Engineer: The target is a halobacterial output domain-containing protein from Halobacteriales, possibly a single domain: MSSTARDRPQSAHVFVRTEHESLSDTVVRAVSTASGLAATPSSDADLSLDPLYTVIDPDALDTMFAGGAGAGTVTFDYHGYTVTAHGSGRVVLDA

The starting antibody Fv has heavy (HC) and light (LC) chains, each numbered sequentially: VH: EVQLVESGGGLVKPGGSLKLSCTASGFTFSDYSMSWVRQTPEKRLEWVAFIFPNVDNEYYPDTVKGRFTISRDNAENTLYLQMSSLKSEDTAIYYCARGKGAEFDYWGLGTTLTVSS VL: DIQMTQSPSSLSASLGGRVTITCKASQDIRNRLAWYQHKPGKGPRLLIHYASKLEPGIPSRFSGSGSGRDYSFSISNLEPEDVATYYCLQHKQGYSFGAGTKLELK

Analyst: All structures, and all judgments of whether binding strengthens, weakens or holds, are computed rather than measured.

Engineer: What do HC Y59K and LC G94L do?

Analyst: Predicted affinity falls sharply, so the starting design remains the template. HC Y59 lies against target M64 and F65 and hydrogen-bonds to the T73 backbone, while LC G94 bonds backbone to backbone with target T63. Lysine may suit that hydrophobic patch poorly, but the variant cannot be placed reliably.

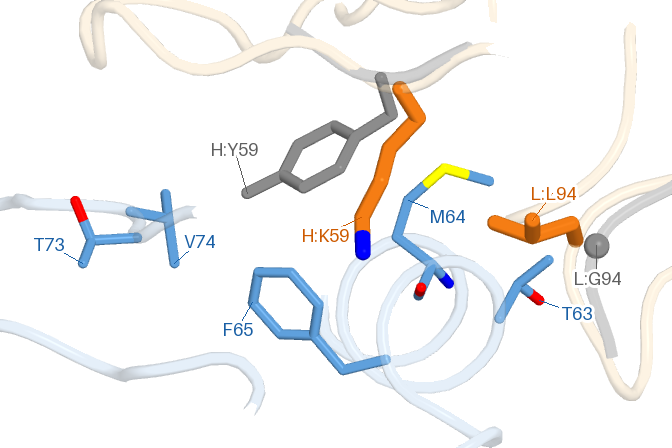
HC Y59K and LC G94L are overlaid on the template's pose near target T63, M64 and F65, with old side chains gray, new ones orange and target residues blue. Here and below, any dashes link polar atoms that lie close in one sampled model; the discussion ignores those that don't recur across predictions.

Engineer: And HC N57K with LC K92N?

Analyst: This design is predicted to bind more tightly and becomes the template. HC K57 keeps asparagine's contact with target V74, and also reaches T73 and hydrogen-bonds to its backbone. LC residue 92 only grazes the target either way, so the longer HC side chain is the likelier contributor, though it is not isolated.

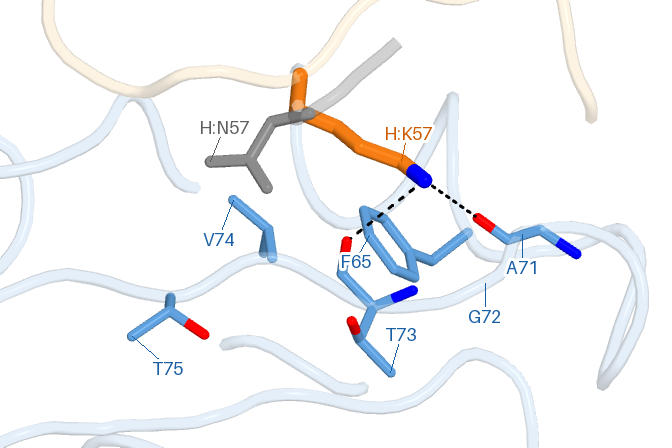
HC N57K is shown with target A71, T73 and V74.

Engineer: What about HC G101R and LC H91R?

Analyst: Predicted affinity rises, and both carry forward. The backbone bonds to target D57 and T63 persist, and both arginines now touch target D59, with LC R91 forming a salt bridge. LC Y50 loses its hydrogen bond to that aspartate, but positive charge plausibly suits this acidic stretch.

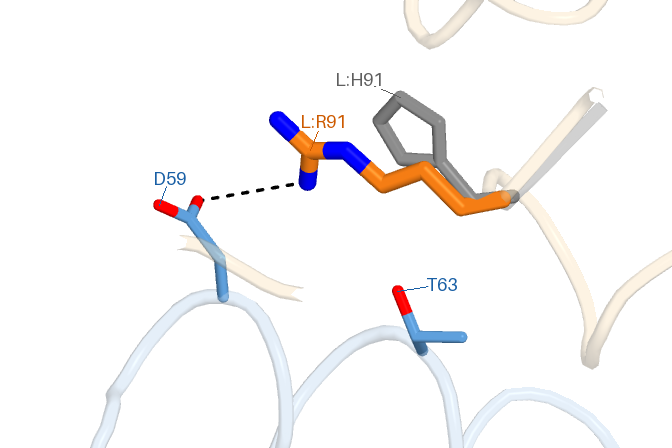
LC H91R is shown with target D59 and T63.

Engineer: How do HC R101G and LC Y95F fare?

Analyst: The design is predicted to bind far more weakly, with no dependable pose. It removes the arginine beside target D59 and the hydroxyl of a ring touching target T63 and M64. Earlier designs tolerate HC G101, which casts suspicion on losing the hydroxyl, although the contacts do not explain why.

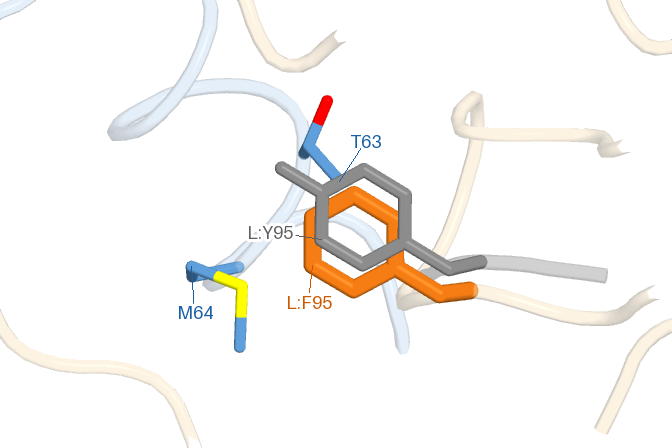
LC Y95F appears beside target T63 and M64.

Engineer: What follows from HC F52Y and HC A102Y?

Analyst: Predicted affinity falls steeply. In the template, HC F52 meets target I56 and A60, while HC A102 sits against target D59 and A60 and bonds to D57 through its backbone. A larger or more polar group may not fit, but the new pose is uncertain.

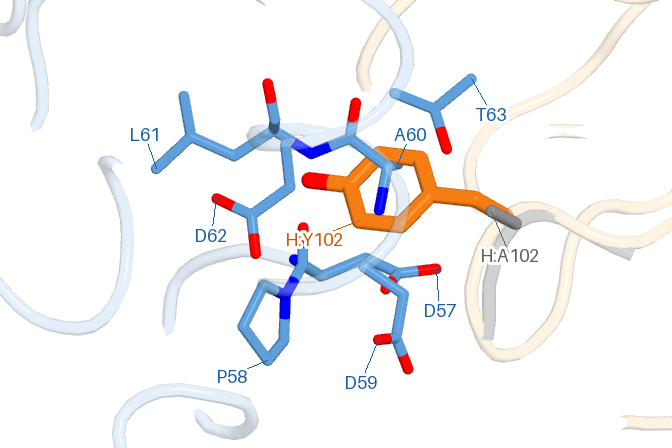
HC A102Y is overlaid on the template's pose near target D57, D59 and A60.

Engineer: And HC K57N with LC G94H?

Analyst: Predicted affinity is about unchanged, so the template stays. HC N57 keeps the bond to the target T73 backbone but lacks lysine's bond to A71. LC H94 adds contact with target M64 and a bond to its backbone. Gain and loss may cancel.

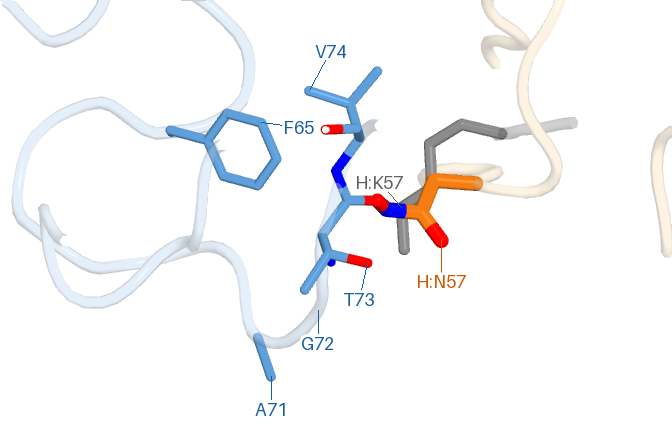
HC K57N appears with target A71, T73 and V74.

Engineer: What about HC F50L, LC R91G and LC G94Y together?

Analyst: That design is predicted to bind more weakly. HC L50 still touches target A60 and M64, and LC Y94 gains contact with M64, but LC G91 loses the salt bridge to target D59. Bonds from HC K57 to target A71 and HC R101 to target D57 also disappear. No single replacement can be blamed.

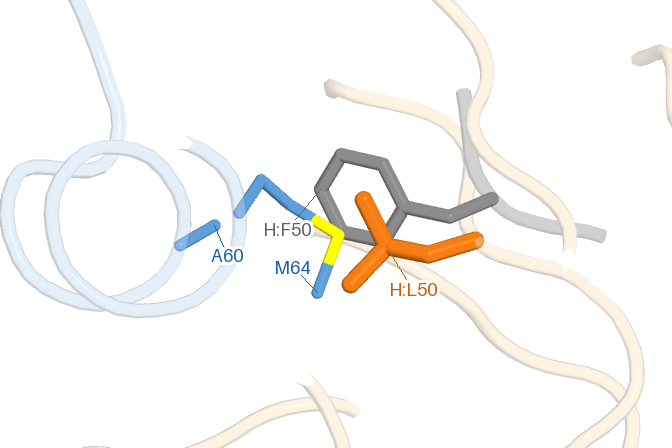
HC F50L is shown with target A60 and M64.

Engineer: How about HC N54R and LC N92Y?

Analyst: Predicted affinity rises, making this the template. The contacts do not explain it: before and after, HC residue 54 has no consistent partner, and LC residue 92 only brushes target D62, T63 and A66.

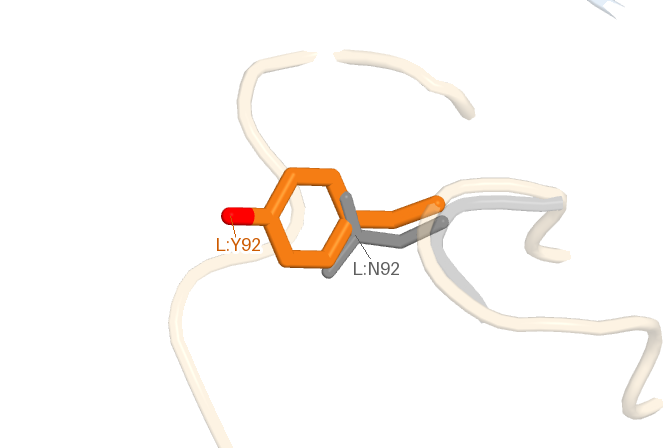
LC N92Y is shown with no target residue close enough to draw.

Engineer: What do LC R91N and LC Q93N do?

Analyst: They bring a large fall in predicted affinity. LC N91 keeps the backbone bond to target T63 but loses the contact and salt bridge with D59. The shorter LC N93 reaches target A66 but no longer G67, and HC Y59 loses its hold on target A71. New hydrogen bonds from LC R32 apparently cannot compensate.

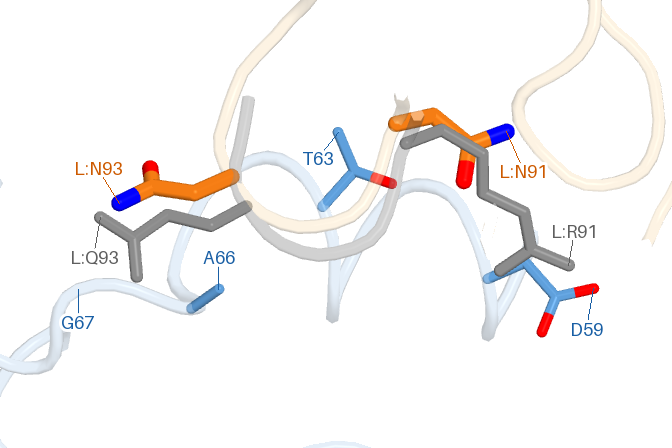
LC R91N and LC Q93N appear with target D59, T63, A66 and G67.

Engineer: And HC P53A with LC G94L?

Analyst: This design is predicted to bind more tightly and becomes the template. LC L94 keeps the backbone bond to target T63 and adds hydrophobic contact with M64, which HC F52 also regains. HC residue 53 has no lasting contact, though alanine might relax the loop. Leucine's acceptance here suggests that HC Y59K is the trouble in their earlier pairing.

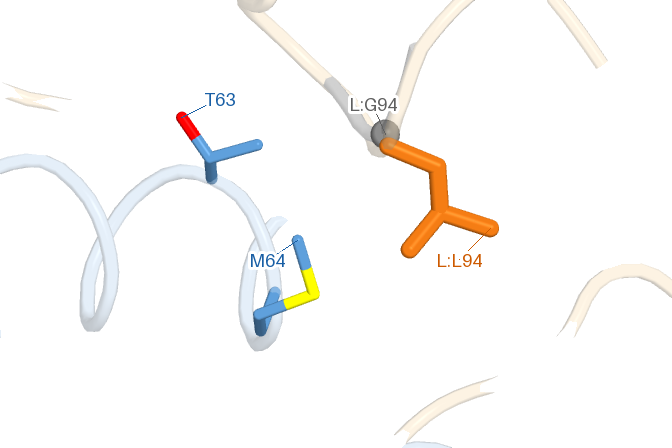
LC G94L is shown beside target T63 and M64.

Engineer: What comes of HC S33D, HC Y59F and LC I29L?

Analyst: Predicted affinity rises, and all three enter the template. HC F59 gives up a bond to the target A71 backbone but still rests against M64, F65 and A71, so the hydroxyl seems dispensable. HC F52 and HC K57 gain contact with target F65, and HC W47 with target M64. This packing may outweigh placing HC D33 near the like charge of target D57. LC L29 makes no steady contact.

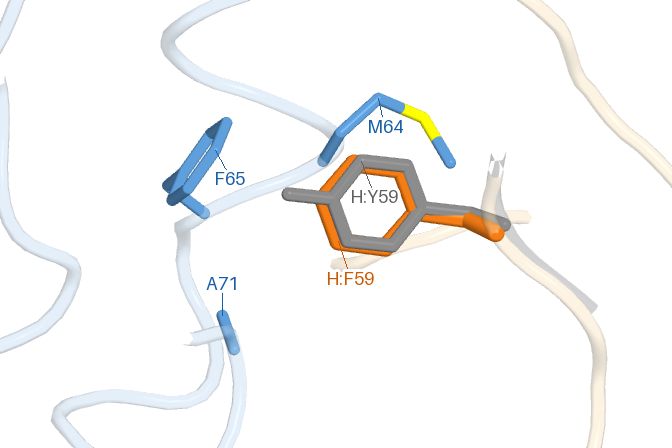
HC Y59F appears with target M64, F65 and A71.

Engineer: What about HC V55K and LC R91G?

Analyst: Predicted affinity falls a long way, and no trustworthy pose emerges. A charge replaces the valine touching target V74, and the arginine paired with target D59 is gone. Either could contribute.

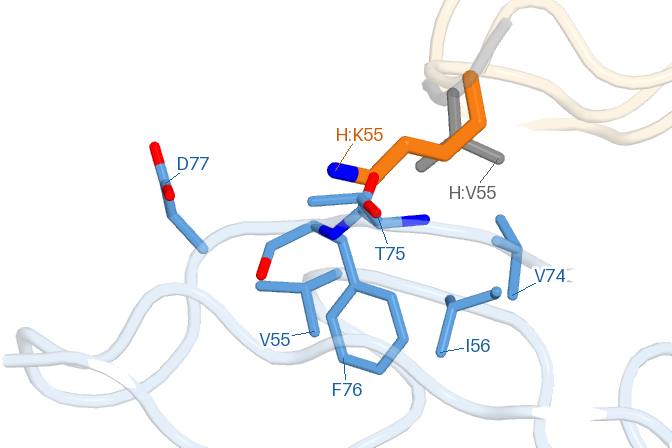
HC V55K is overlaid on the template's pose near target I56, V74 and F76.

Engineer: And HC F52E with HC F59L?

Analyst: The design is predicted to bind much more weakly, its placement unresolved. In the template, HC F52 nestles among target I56, A60, L61, M64 and F65, where burying a carboxylate is probably costly. Losing the HC F59 ring may add to that.

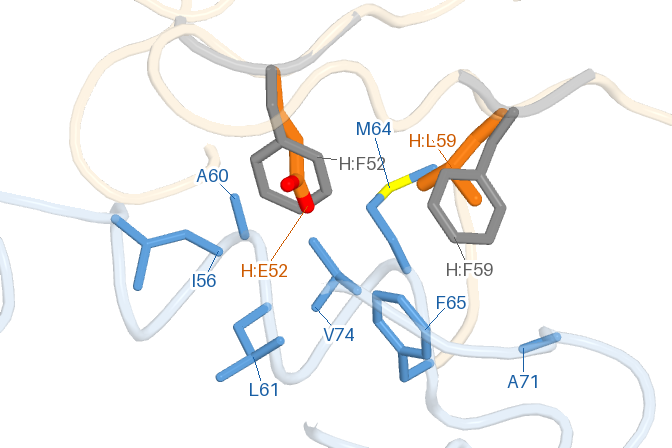
HC F52E and HC F59L are overlaid on the template's pose near target I56, L61, M64 and F65.

Engineer: How do LC R91L and LC L94V compare?

Analyst: Predicted affinity holds roughly level, and the template stays. Both backbone bonds to target T63 survive, while the salt bridge to D59 and LC residue 94's contact with target M64 go. HC A102 gains contact with target A60 and T63, and LC R32 bonds to that threonine, perhaps compensating. The salt bridge therefore seems replaceable.

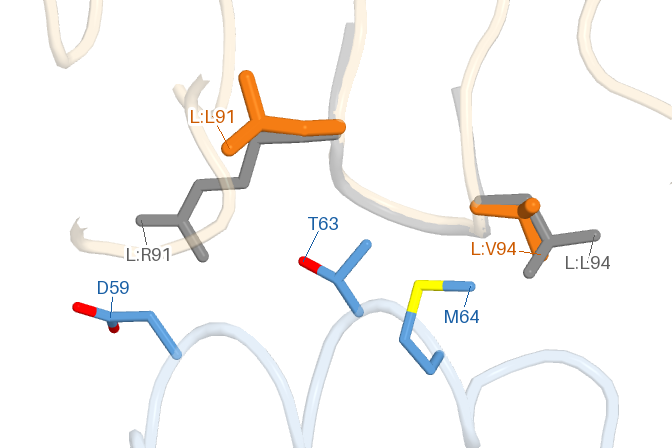
LC R91L and LC L94V appear with target D59, T63 and M64.

Engineer: What about HC F59I and HC R101Y?

Analyst: There is little change in predicted affinity, so neither is kept. HC I59 retains target M64 and F65 but loses A71. HC Y101 matches arginine's backbone bond to target D57 and contact with D59, suggesting that charge is optional there.

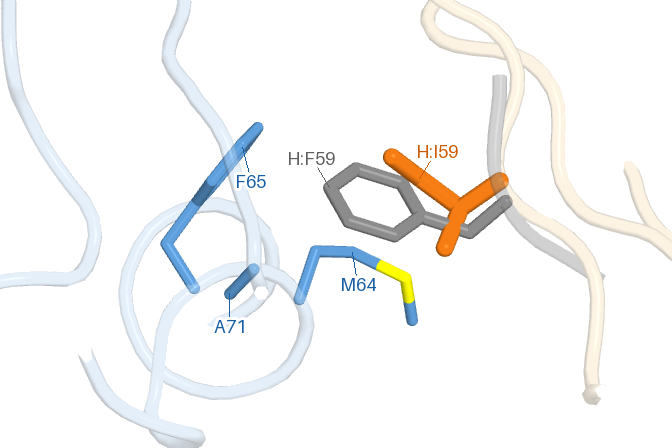
HC F59I is shown with target M64, F65 and A71.

Engineer: And HC D33E with HC F52N?

Analyst: Predicted affinity falls heavily, leaving the pose in doubt. Small, polar asparagine probably cannot fill the ring's hydrophobic site, and glutamate may bring negative charge nearer target D57.

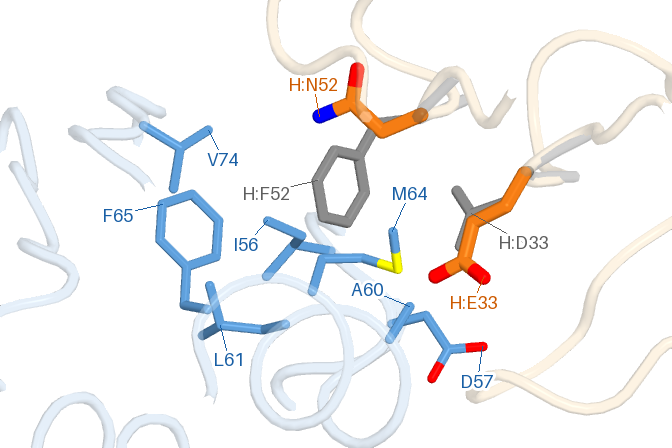
HC D33E and HC F52N are overlaid on the template's pose near target I56, D57, L61 and M64.

Engineer: Which design is best overall?

Analyst: The template carrying HC S33D, P53A, N54R, N57K, Y59F and G101R, with LC I29L, H91R, K92Y and G94L. It has a confidently modelled interface and is predicted to bind far more tightly than the start: VH: EVQLVESGGGLVKPGGSLKLSCTASGFTFSDYDMSWVRQTPEKRLEWVAFIFARVDKEFYPDTVKGRFTISRDNAENTLYLQMSSLKSEDTAIYYCARGKRAEFDYWGLGTTLTVSS VL: DIQMTQSPSSLSASLGGRVTITCKASQDLRNRLAWYQHKPGKGPRLLIHYASKLEPGIPSRFSGSGSGRDYSFSISNLEPEDVATYYCLQRYQLYSFGAGTKLELK

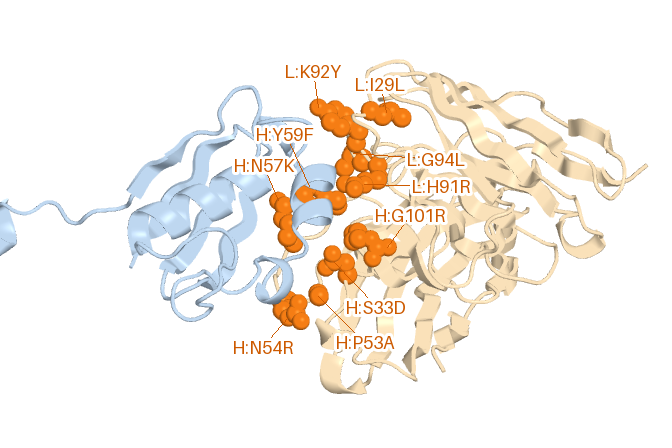
The whole final complex shows the target pale blue, the binder pale orange and side chains differing from the start as orange spheres.

Engineer: What does this target want from a binder?

Analyst: The predictions favor hydrophobic cover around target A60, M64 and F65, supplied by HC F50, HC F52, phenylalanine or isoleucine at HC 59, LC L94 and LC Y95. At the edges, they favor HC V55 and HC K57 against target V74, the lysine also bonding to nearby backbone, and LC Q93 reaching target A66 and G67. Backbone bonds from HC 101 to target D57, and from LC 91 and 94 to target T63, persist across varied side chains. Arginines suit target D59, although designs with LC L91 or HC Y101 keep pace.

Since replacements come in groups, the warnings are inferences. The predictions argue against polar replacements for HC F52, lysine at HC 55 or 59, bulk at HC 102, glycine or asparagine at LC 91, and removing the LC Y95 hydroxyl.